Researcher: The target is an antibiotic biosynthesis monooxygenase family protein from Pseudomonadota: MDETSPVERQLAAEAAPAVLINLLTLDGADKARFPEAWTGDARFMRRQPGIIPTQLHRAIGESPTCLNHALWESTGTFRAAFTHPEFTARLSAYPSTAVASLHLFQQVAANGICAG

The starting binder is a nanobody, numbered sequentially along its chain: QVQLVESGGGVVQTGDSLMLSCTVSGHISSSYPSGWFRQTPRKQREFVAAILLGGLPEIYGNSVKGRFTVSRDNAKNMVYLRMNSLKPEDTAVYFCAVSDSNDIFFIYPNKYKYWGQGTQVTVSS

Here is the predicted structure of the unmutated complex.
């Protein structure tokens, strides 16, 4: 049965601003290849309209997980960057053990706690 | 259960065009990546092309970029590979593959769960 994934629906939705969370996991044996591949993606993404600073995080301890966090002016500006041929061409720089789990979020306000 | 069947292979001449088709049967999400790989004897399967999750452009292996086009018809459950300007080095068994996840790193065979049996393409000099 054909089901549209949450990410596909999010890419089609209109929301502003949009928060990108991307969890990446990789085999520890591939650690040498990851920083170079990610840096290439980051340089490309920093040039795209509508991005507000991206930040890569490494999991504490021995976990093979990294987190990429970025704020985009809108789902539209993210979609344009995400679908850009240069970005998709860079996917081959990642090791075959890499797994990406990405999601788009909206910030929410809670009185006295966070602005949204 | 998911089954993939390739068709459209054959013997052609250098410079010819050929279109491969892949019929996908069973329960599969149209959001999951679909791709084409090829293999010659004693070599690992080489990535040819893939359609990723919605909104991403198609991805092509360097040796076929500009000559091959991958596409998908979700209504007919078909995946296609249009091959133009064929060369002898394109000779291989071509496999259609479909993932069961939305991971974006689908140039690697280990990201695909379902595979067809392959169709032979032979390009004569």
């Amino acid at each position: 049965m054909d089901e549209t994934s949450p990410v596909e629906r999010q890419l089609a939705a209109e929301a502003a601003p949009a928060v990108l969370i991307n969890l990446l996991t990789l085999d520890g044996a591939d650690k040498a290849r990851f920083p170079e591949a990610w840096t290439g993606d980051a340089r490309f993404m920093r040039r795209q309209p509508g991005i507000i600073p991206t930040q890569l995080h490494r999991a504490i301890g021995e976990s093979p997980t990294c987190l990429n966090h970025a704020l985009w002016e809108s789902t539209g500006t993210f979609r344009a960057a995400f679908t850009h041929p240069e970005f998709t061409a860079r996917l081959s720089a990642y090791p075959s053990t890499a797994v990406a789990s990405l999601h788009l979020f909206q910030q929410v306000a809670a009185n006295g706690i966070c602005a949204g | 259960q998911v089954q993939l069947v390739e068709s459209g292979g054959g013997v052609v001449q250098t410079g010819d065009s050929l279109m491969l088709s892949c019929t996908v049967s069973g329960h599969i999400s149209s959001s999951y990546p679909s791709g084409w790989f090829r293999q010659t004897p004693r070599k690992q399967r080489e990535f040819v092309a893939a359609i990723l999750l919605g909104g991403l452009p198609e991805i092509y292996g360097n040796s076929v970029k500009g000559r091959f086009t991958v596409s998908r018809d979700n209504a007919k459950n078909m995946v296609y590979l249009r091959m133009n300007s064929l060369k002898p080095e394109d000779t291989a068994v071509y496999f259609c593959a479909v993932s069961d996840s939305n991971d974006i790193f689908f140039i690697y065979p280990n990201k695909y769960k379902y595979w067809g049996q392959g169709t032979q393409v032979t390009v004569s000099s």

Modeller: All structures and binding outcomes here are computed predictions, not experimental measurements.

Researcher: What does F105Y, in the binder's CDR3, do?

Modeller: It is predicted to impair binding. F105 nestles among target L24, L91, Y94, A98, V99 and A100, whereas the tyrosine variant cannot be placed reliably. This largely nonpolar pocket probably has trouble accommodating the added hydroxyl.

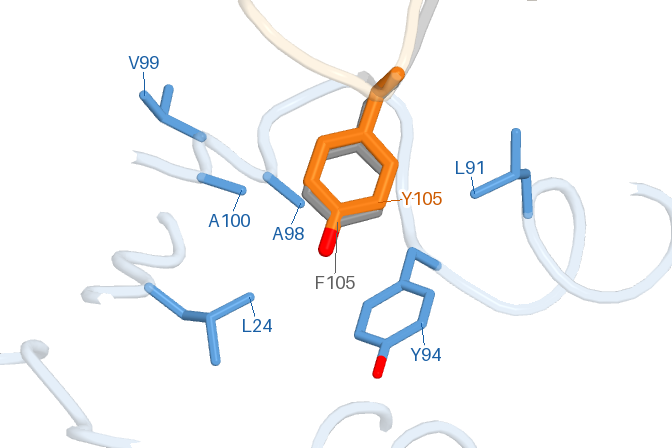
F105Y, with the old side chain in gray, the new one in orange, and target L24, L91, Y94, A98, V99 and A100 in blue. Here and below, any dashes link polar atoms that lie close in one sampled model; the text goes by what most predictions agree on, which may be fewer bonds.

Researcher: And G55A, in CDR2?

Modeller: The predicted effect is neutral, so the starting design remains the parent. Glycine grazes target T83 and alanine grazes target E8, so the extra methyl group finds little to hold.

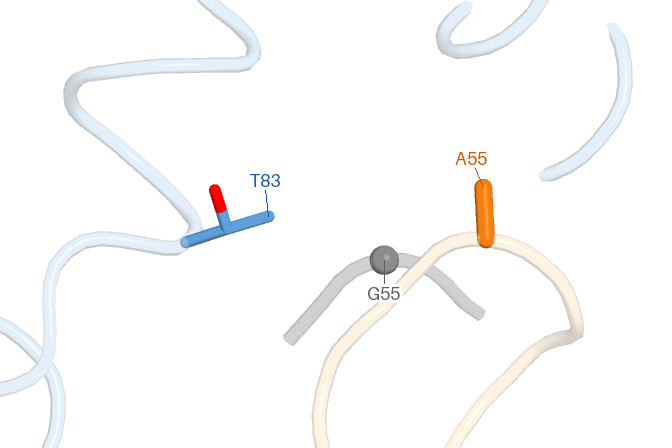
G55A beside target T83.

Researcher: What about Y108G, in CDR3?

Modeller: The modelled interface deteriorates. Y108 hydrogen-bonds to the backbone of target Y94 and lies against Y94, P95 and S96. With glycine, the binding geometry becomes uncertain. Removing the side chain presumably costs that grip and may loosen CDR3.

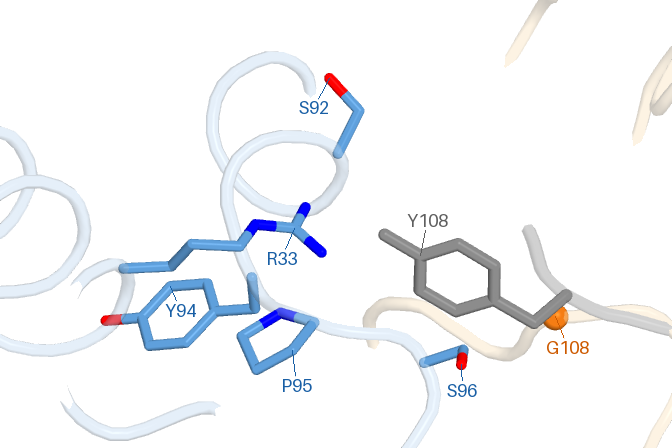
Y108G laid onto the parent's pose, near target S92, Y94, P95 and S96.

Researcher: How does L52E, in CDR2, fare?

Modeller: Its predicted effect is negative. L52 has no consistent target contact and the variant has no dependable pose, so contacts do not explain the result. A charge here may disturb the binder's own packing.

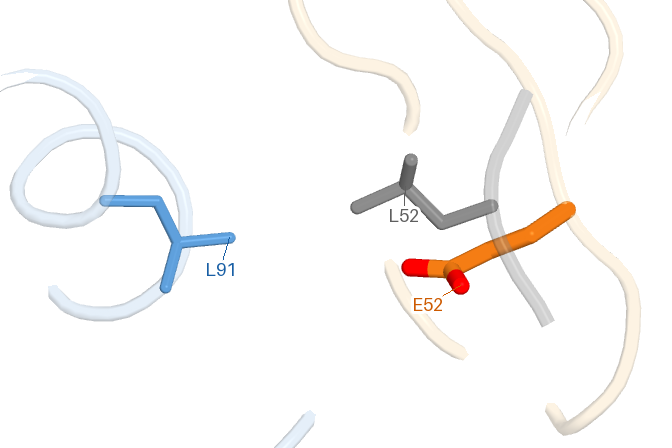
L52E laid onto the parent's pose, with target L91.

Researcher: What happens with I59W, also in CDR2?

Modeller: The modelled interface improves, and this becomes the parent. Isoleucine rests on target T88, while tryptophan lies against target F82 and hydrogen-bonds to its backbone. Binder L52 also gains contact with target E8. An aromatic ring seems a good partner for the target's phenylalanine.

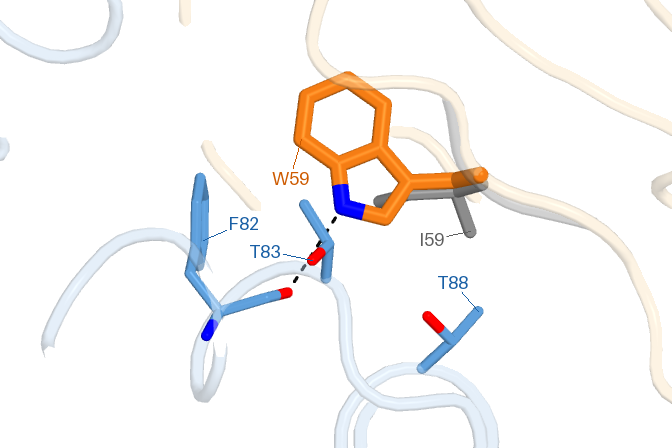
I59W with the old binder laid onto the new pose, near target F82, T83 and T88.

Researcher: What comes of S31Y+L53Y+G54K, across CDR1 and CDR2?

Modeller: Together they are predicted to impair binding. In the parent, S31 touches target T4 and S5 and hydrogen-bonds to the S5 backbone, while the backbones of L53 and G54 bond to target E8. The variant has no trustworthy placement. Larger side chains may crowd these close approaches, but no single mutation can be blamed.

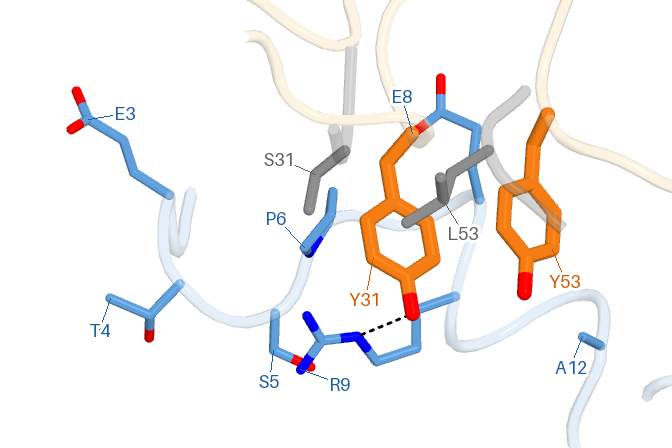
S31Y and L53Y near target E3, T4, S5 and E8.

Researcher: What does Y108G do now that the parent carries W59?

Modeller: The predicted effect is strongly negative. Here the tyrosine hydrogen-bonds to the backbones of target S92 and Y94 and leans on P95 and S96. Glycine again leaves the pose unresolved, which suggests that this position needs a side chain able to reach the target's backbone.

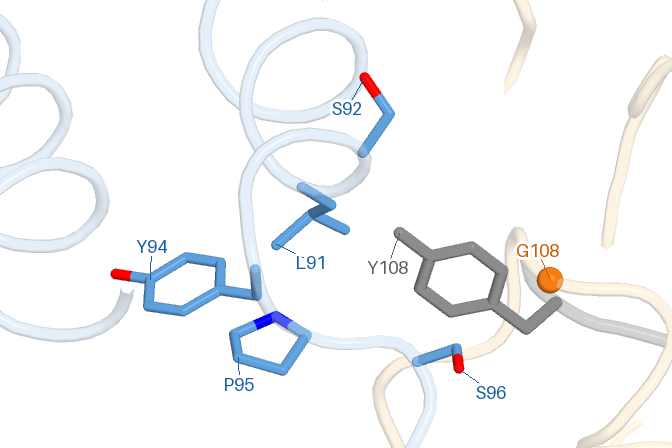
Y108G beside target S92, Y94, P95 and S96.

Researcher: And P57I, in CDR2?

Modeller: It is predicted to improve binding and is carried forward. Proline sits against target L11 and T83, whereas isoleucine only brushes F82 and T88. Binder L56 gains contact with target L11, and W59 with target A89, but binder L52, I104 and F106 lose target E8, L102 and L91, respectively. That mixed exchange does not clearly explain the gain. Replacing a rigid proline may let CDR2 settle differently.

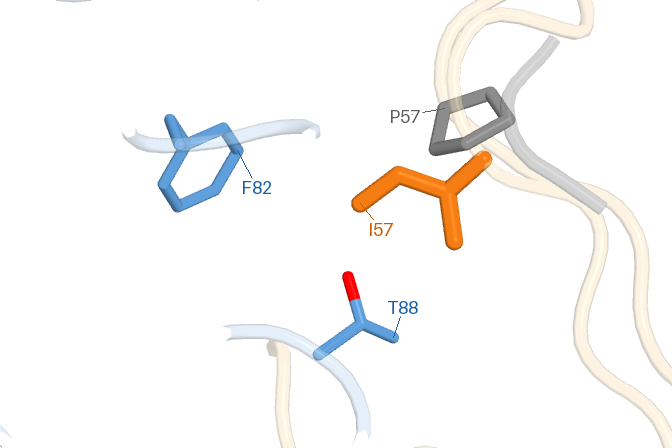
P57I with the old binder laid onto the new pose, near target F82 and T88.

Researcher: What is the effect of S34D, in CDR1?

Modeller: The modelled interface deteriorates. Serine skims target M1, aspartate finds no stable partner, and binder F106 loses contact with target T88. The cost may be indirect, with the new charge unsettling the neighbouring binder loops.

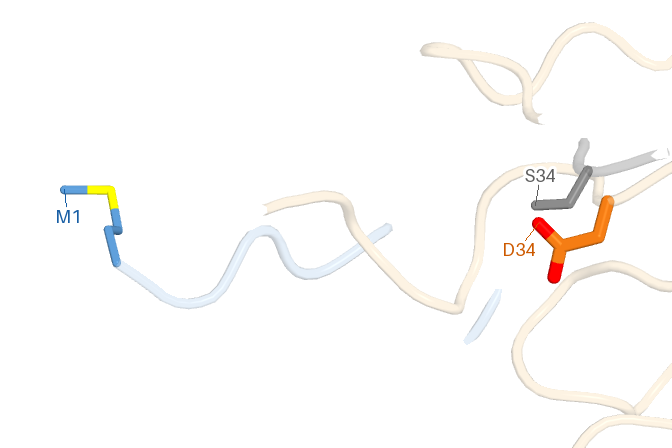
S34D with target M1.

Researcher: How about L53F+I57L+D103K, across CDR2 and CDR3?

Modeller: This set is predicted to impair binding severely. In the parent, L53 contacts target E8 and F82, I57 lightly touches target F82 and T88, and D103 rests against target V99. No reliable arrangement emerges for the variant. Added bulk, altered branching and a reversed charge arrive together, so their effects cannot be separated.

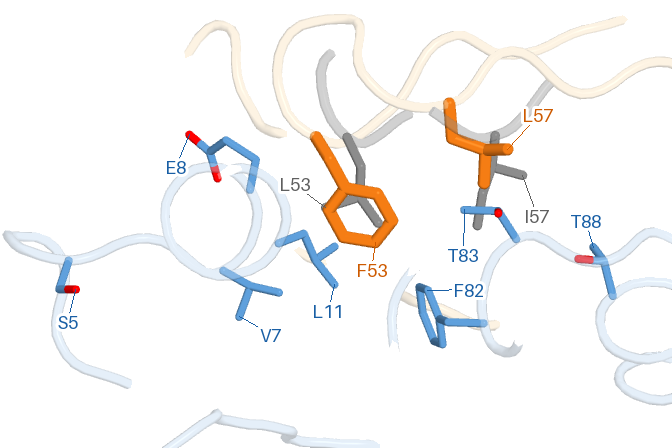
L53F and I57L near target E8, L11, F82 and T88.

Researcher: And L53G+I107V+Y108K, in the same loops?

Modeller: The predicted effect is positive, and all three enter the parent. Position 53 trades its packing against target E8 and F82 for a backbone hydrogen bond to E8. V107 keeps isoleucine's contact with target S92 and adds T88 and L91. K108 preserves tyrosine's hydrogen bonds to the target's S92 and Y94 backbones and its contact with S96, though not P95. Lysine's long reach and amine plausibly suit backbone carbonyls.

The pose also shifts. Binder S30 gains a hydrogen bond to target E3, and binder F47 and L52 meet target T88 and E8, respectively. Binder S29 loses its bond to target E3, and S31 lets go of target S5. No one mutation can take the credit.

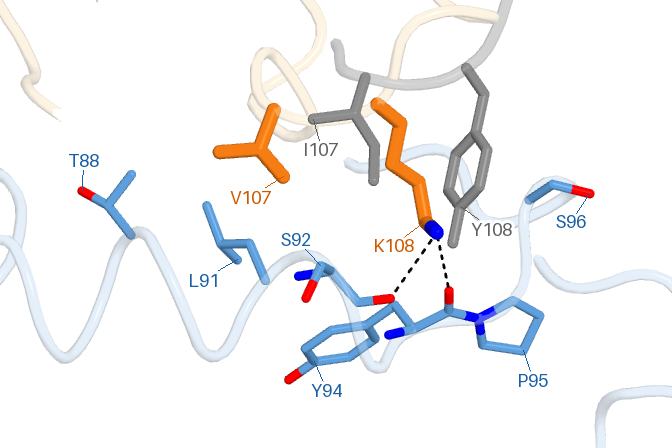
Y108K and I107V with target T88, L91, S92, Y94, P95 and S96.

Researcher: What does S30L do in CDR1?

Modeller: The modelled interface is about as good as before, and the parent keeps serine. A hydrogen bond to target E3 gives way to packing against the same residue, suggesting that this bond is dispensable.

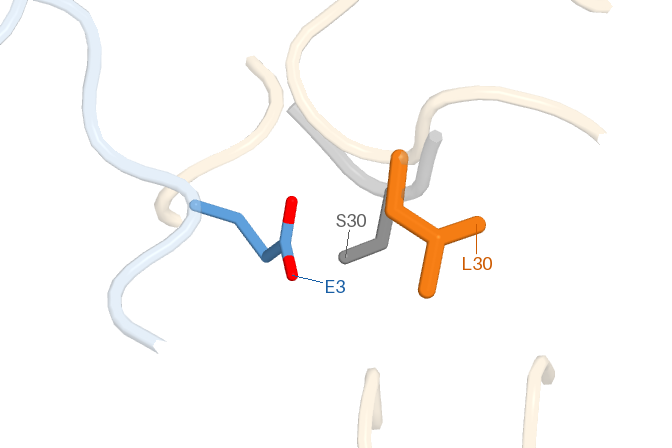
S30L beside target E3.

Researcher: What about W59F, in CDR2?

Modeller: It is predicted to improve binding, so F59 joins the parent. Both rings lie against target F82 and T83, but phenylalanine cannot make tryptophan's hydrogen bond to the F82 backbone. Aromatic packing therefore seems to matter more than that bond, and the smaller ring may fit the current pose more easily.

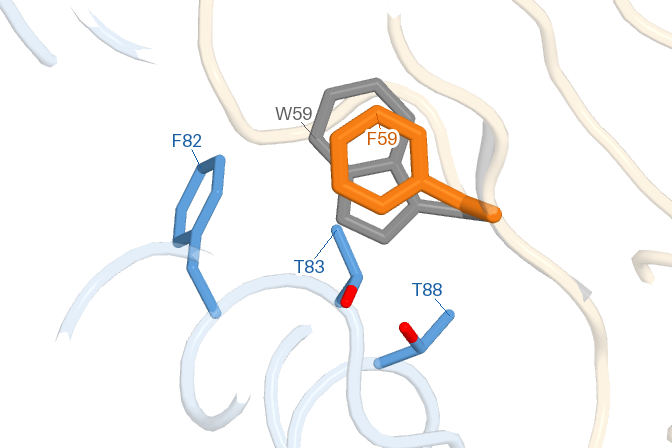
W59F near target F82, T83 and T88.

Researcher: How does a round with F106Y, in CDR3, turn out?

Modeller: Predicted binding is essentially unchanged, so F106 stays. Tyrosine retains the contacts with target T88 and L91 and adds a hydrogen bond to T88. Meanwhile, binder F105 loses target L24 and K108 loses target S96, which may cancel any benefit.

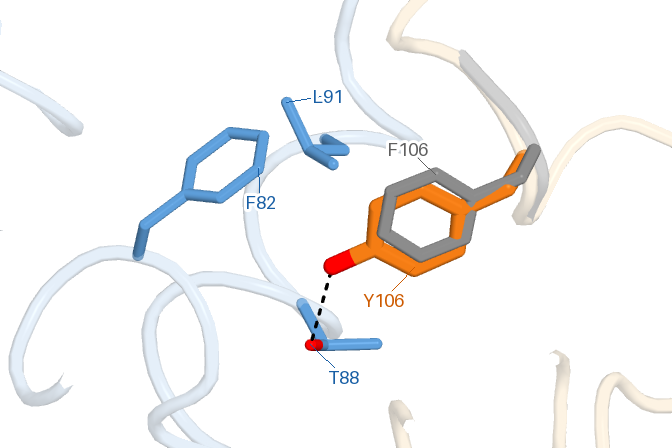
F106Y near target F82, T88 and L91.

Researcher: What does I57L, in CDR2, do on its own?

Modeller: The predicted effect is negative. In this parent, isoleucine fits against target L11, A12 and R79. Leucine keeps L11 and R79 but exchanges A12 for E8, while binder F105 loses target L24 and F106 loses target L91. The two side chains are the same size, so their branching probably affects how the binder sits, even over at CDR3.

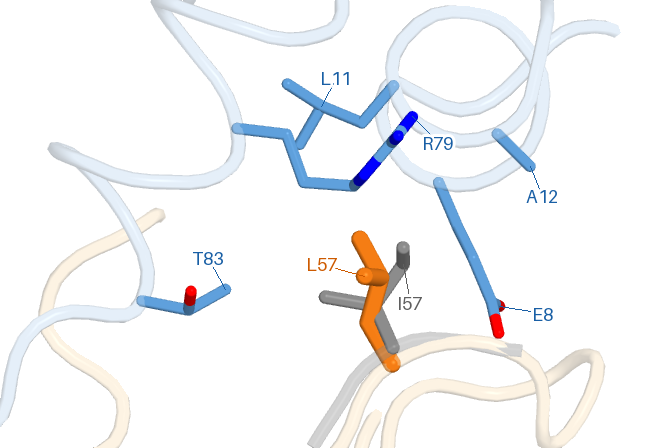
I57L among target E8, L11, A12 and R79.

Researcher: And S30R+I57L+F105S, with a mutation in each CDR?

Modeller: The modelled interface deteriorates sharply. Position 30 remains marginal, with serine glancing off target D2 and E3 and arginine off E3 alone. L57 holds target L11 and R79 but loses A12. S105 retains only a faint touch on target A98, where phenylalanine fills a whole pocket. Emptying that pocket is plausibly the main cost, although this round does not isolate it and I57L is unfavorable alone.

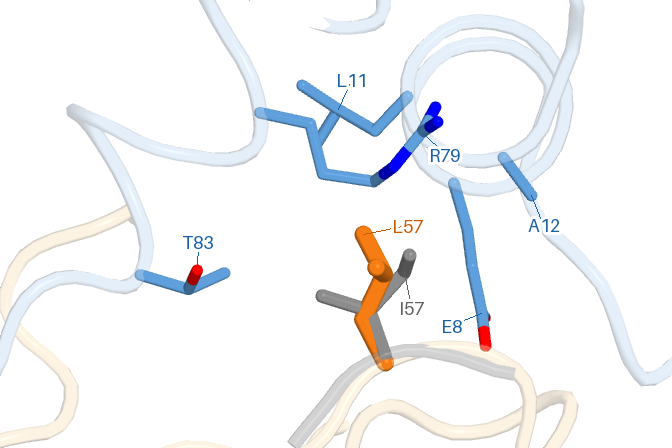
I57L from the combined variant, near target L11, A12 and R79.

Researcher: Which design is best overall?

Modeller: The one carrying L53G+P57I+I59F+I107V+Y108K relative to the start. Together these mutations are predicted to improve binding greatly, and the interface is modelled with confidence. Its sequence is: QVQLVESGGGVVQTGDSLMLSCTVSGHISSSYPSGWFRQTPRKQREFVAAILGGGLIEFYGNSVKGRFTVSRDNAKNMVYLRMNSLKPEDTAVYFCAVSDSNDIFFVKPNKYKYWGQGTQVTVSS

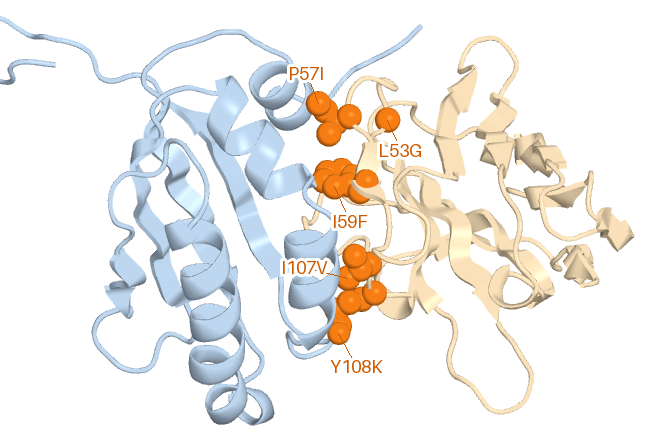
The whole final complex, with the target in pale blue, the binder in pale orange and side chains that differ from the start as orange spheres.

Researcher: What does this target want from a binder?

Modeller: The predictions favor a hydrophobic CDR3 core edged with hydrogen bonds to the target's backbone. Binder F105 fills the pocket around target L24, L91 and Y94, I104 meets target F82, A100 and L102, and F106 and V107 cover target T88 and L91. Position 108 appears to need a long hydrogen-bond donor, such as lysine or tyrosine, for the backbones of target S92 and Y94. Binder D103, N110 and K111 bond to the backbones of target A100, S96 and A98, respectively, though none is varied alone.

In CDR2, the predictions favor a backbone that approaches target E8 closely, as binder G53 through L56 does. They also favor isoleucine at 57, against target L11, A12 and R79, and an aromatic ring at 59, preferably phenylalanine, against target F82 and T83.

They disfavor a hydroxyl-bearing side chain at binder position 105, glycine at 108, leucine at 57 and acidic residues at 34 or 52. Aromatic residues at 53 are suspect, though they appear only in combinations. An extra hydrogen bond is no guarantee of better predicted binding, especially when existing packing is lost.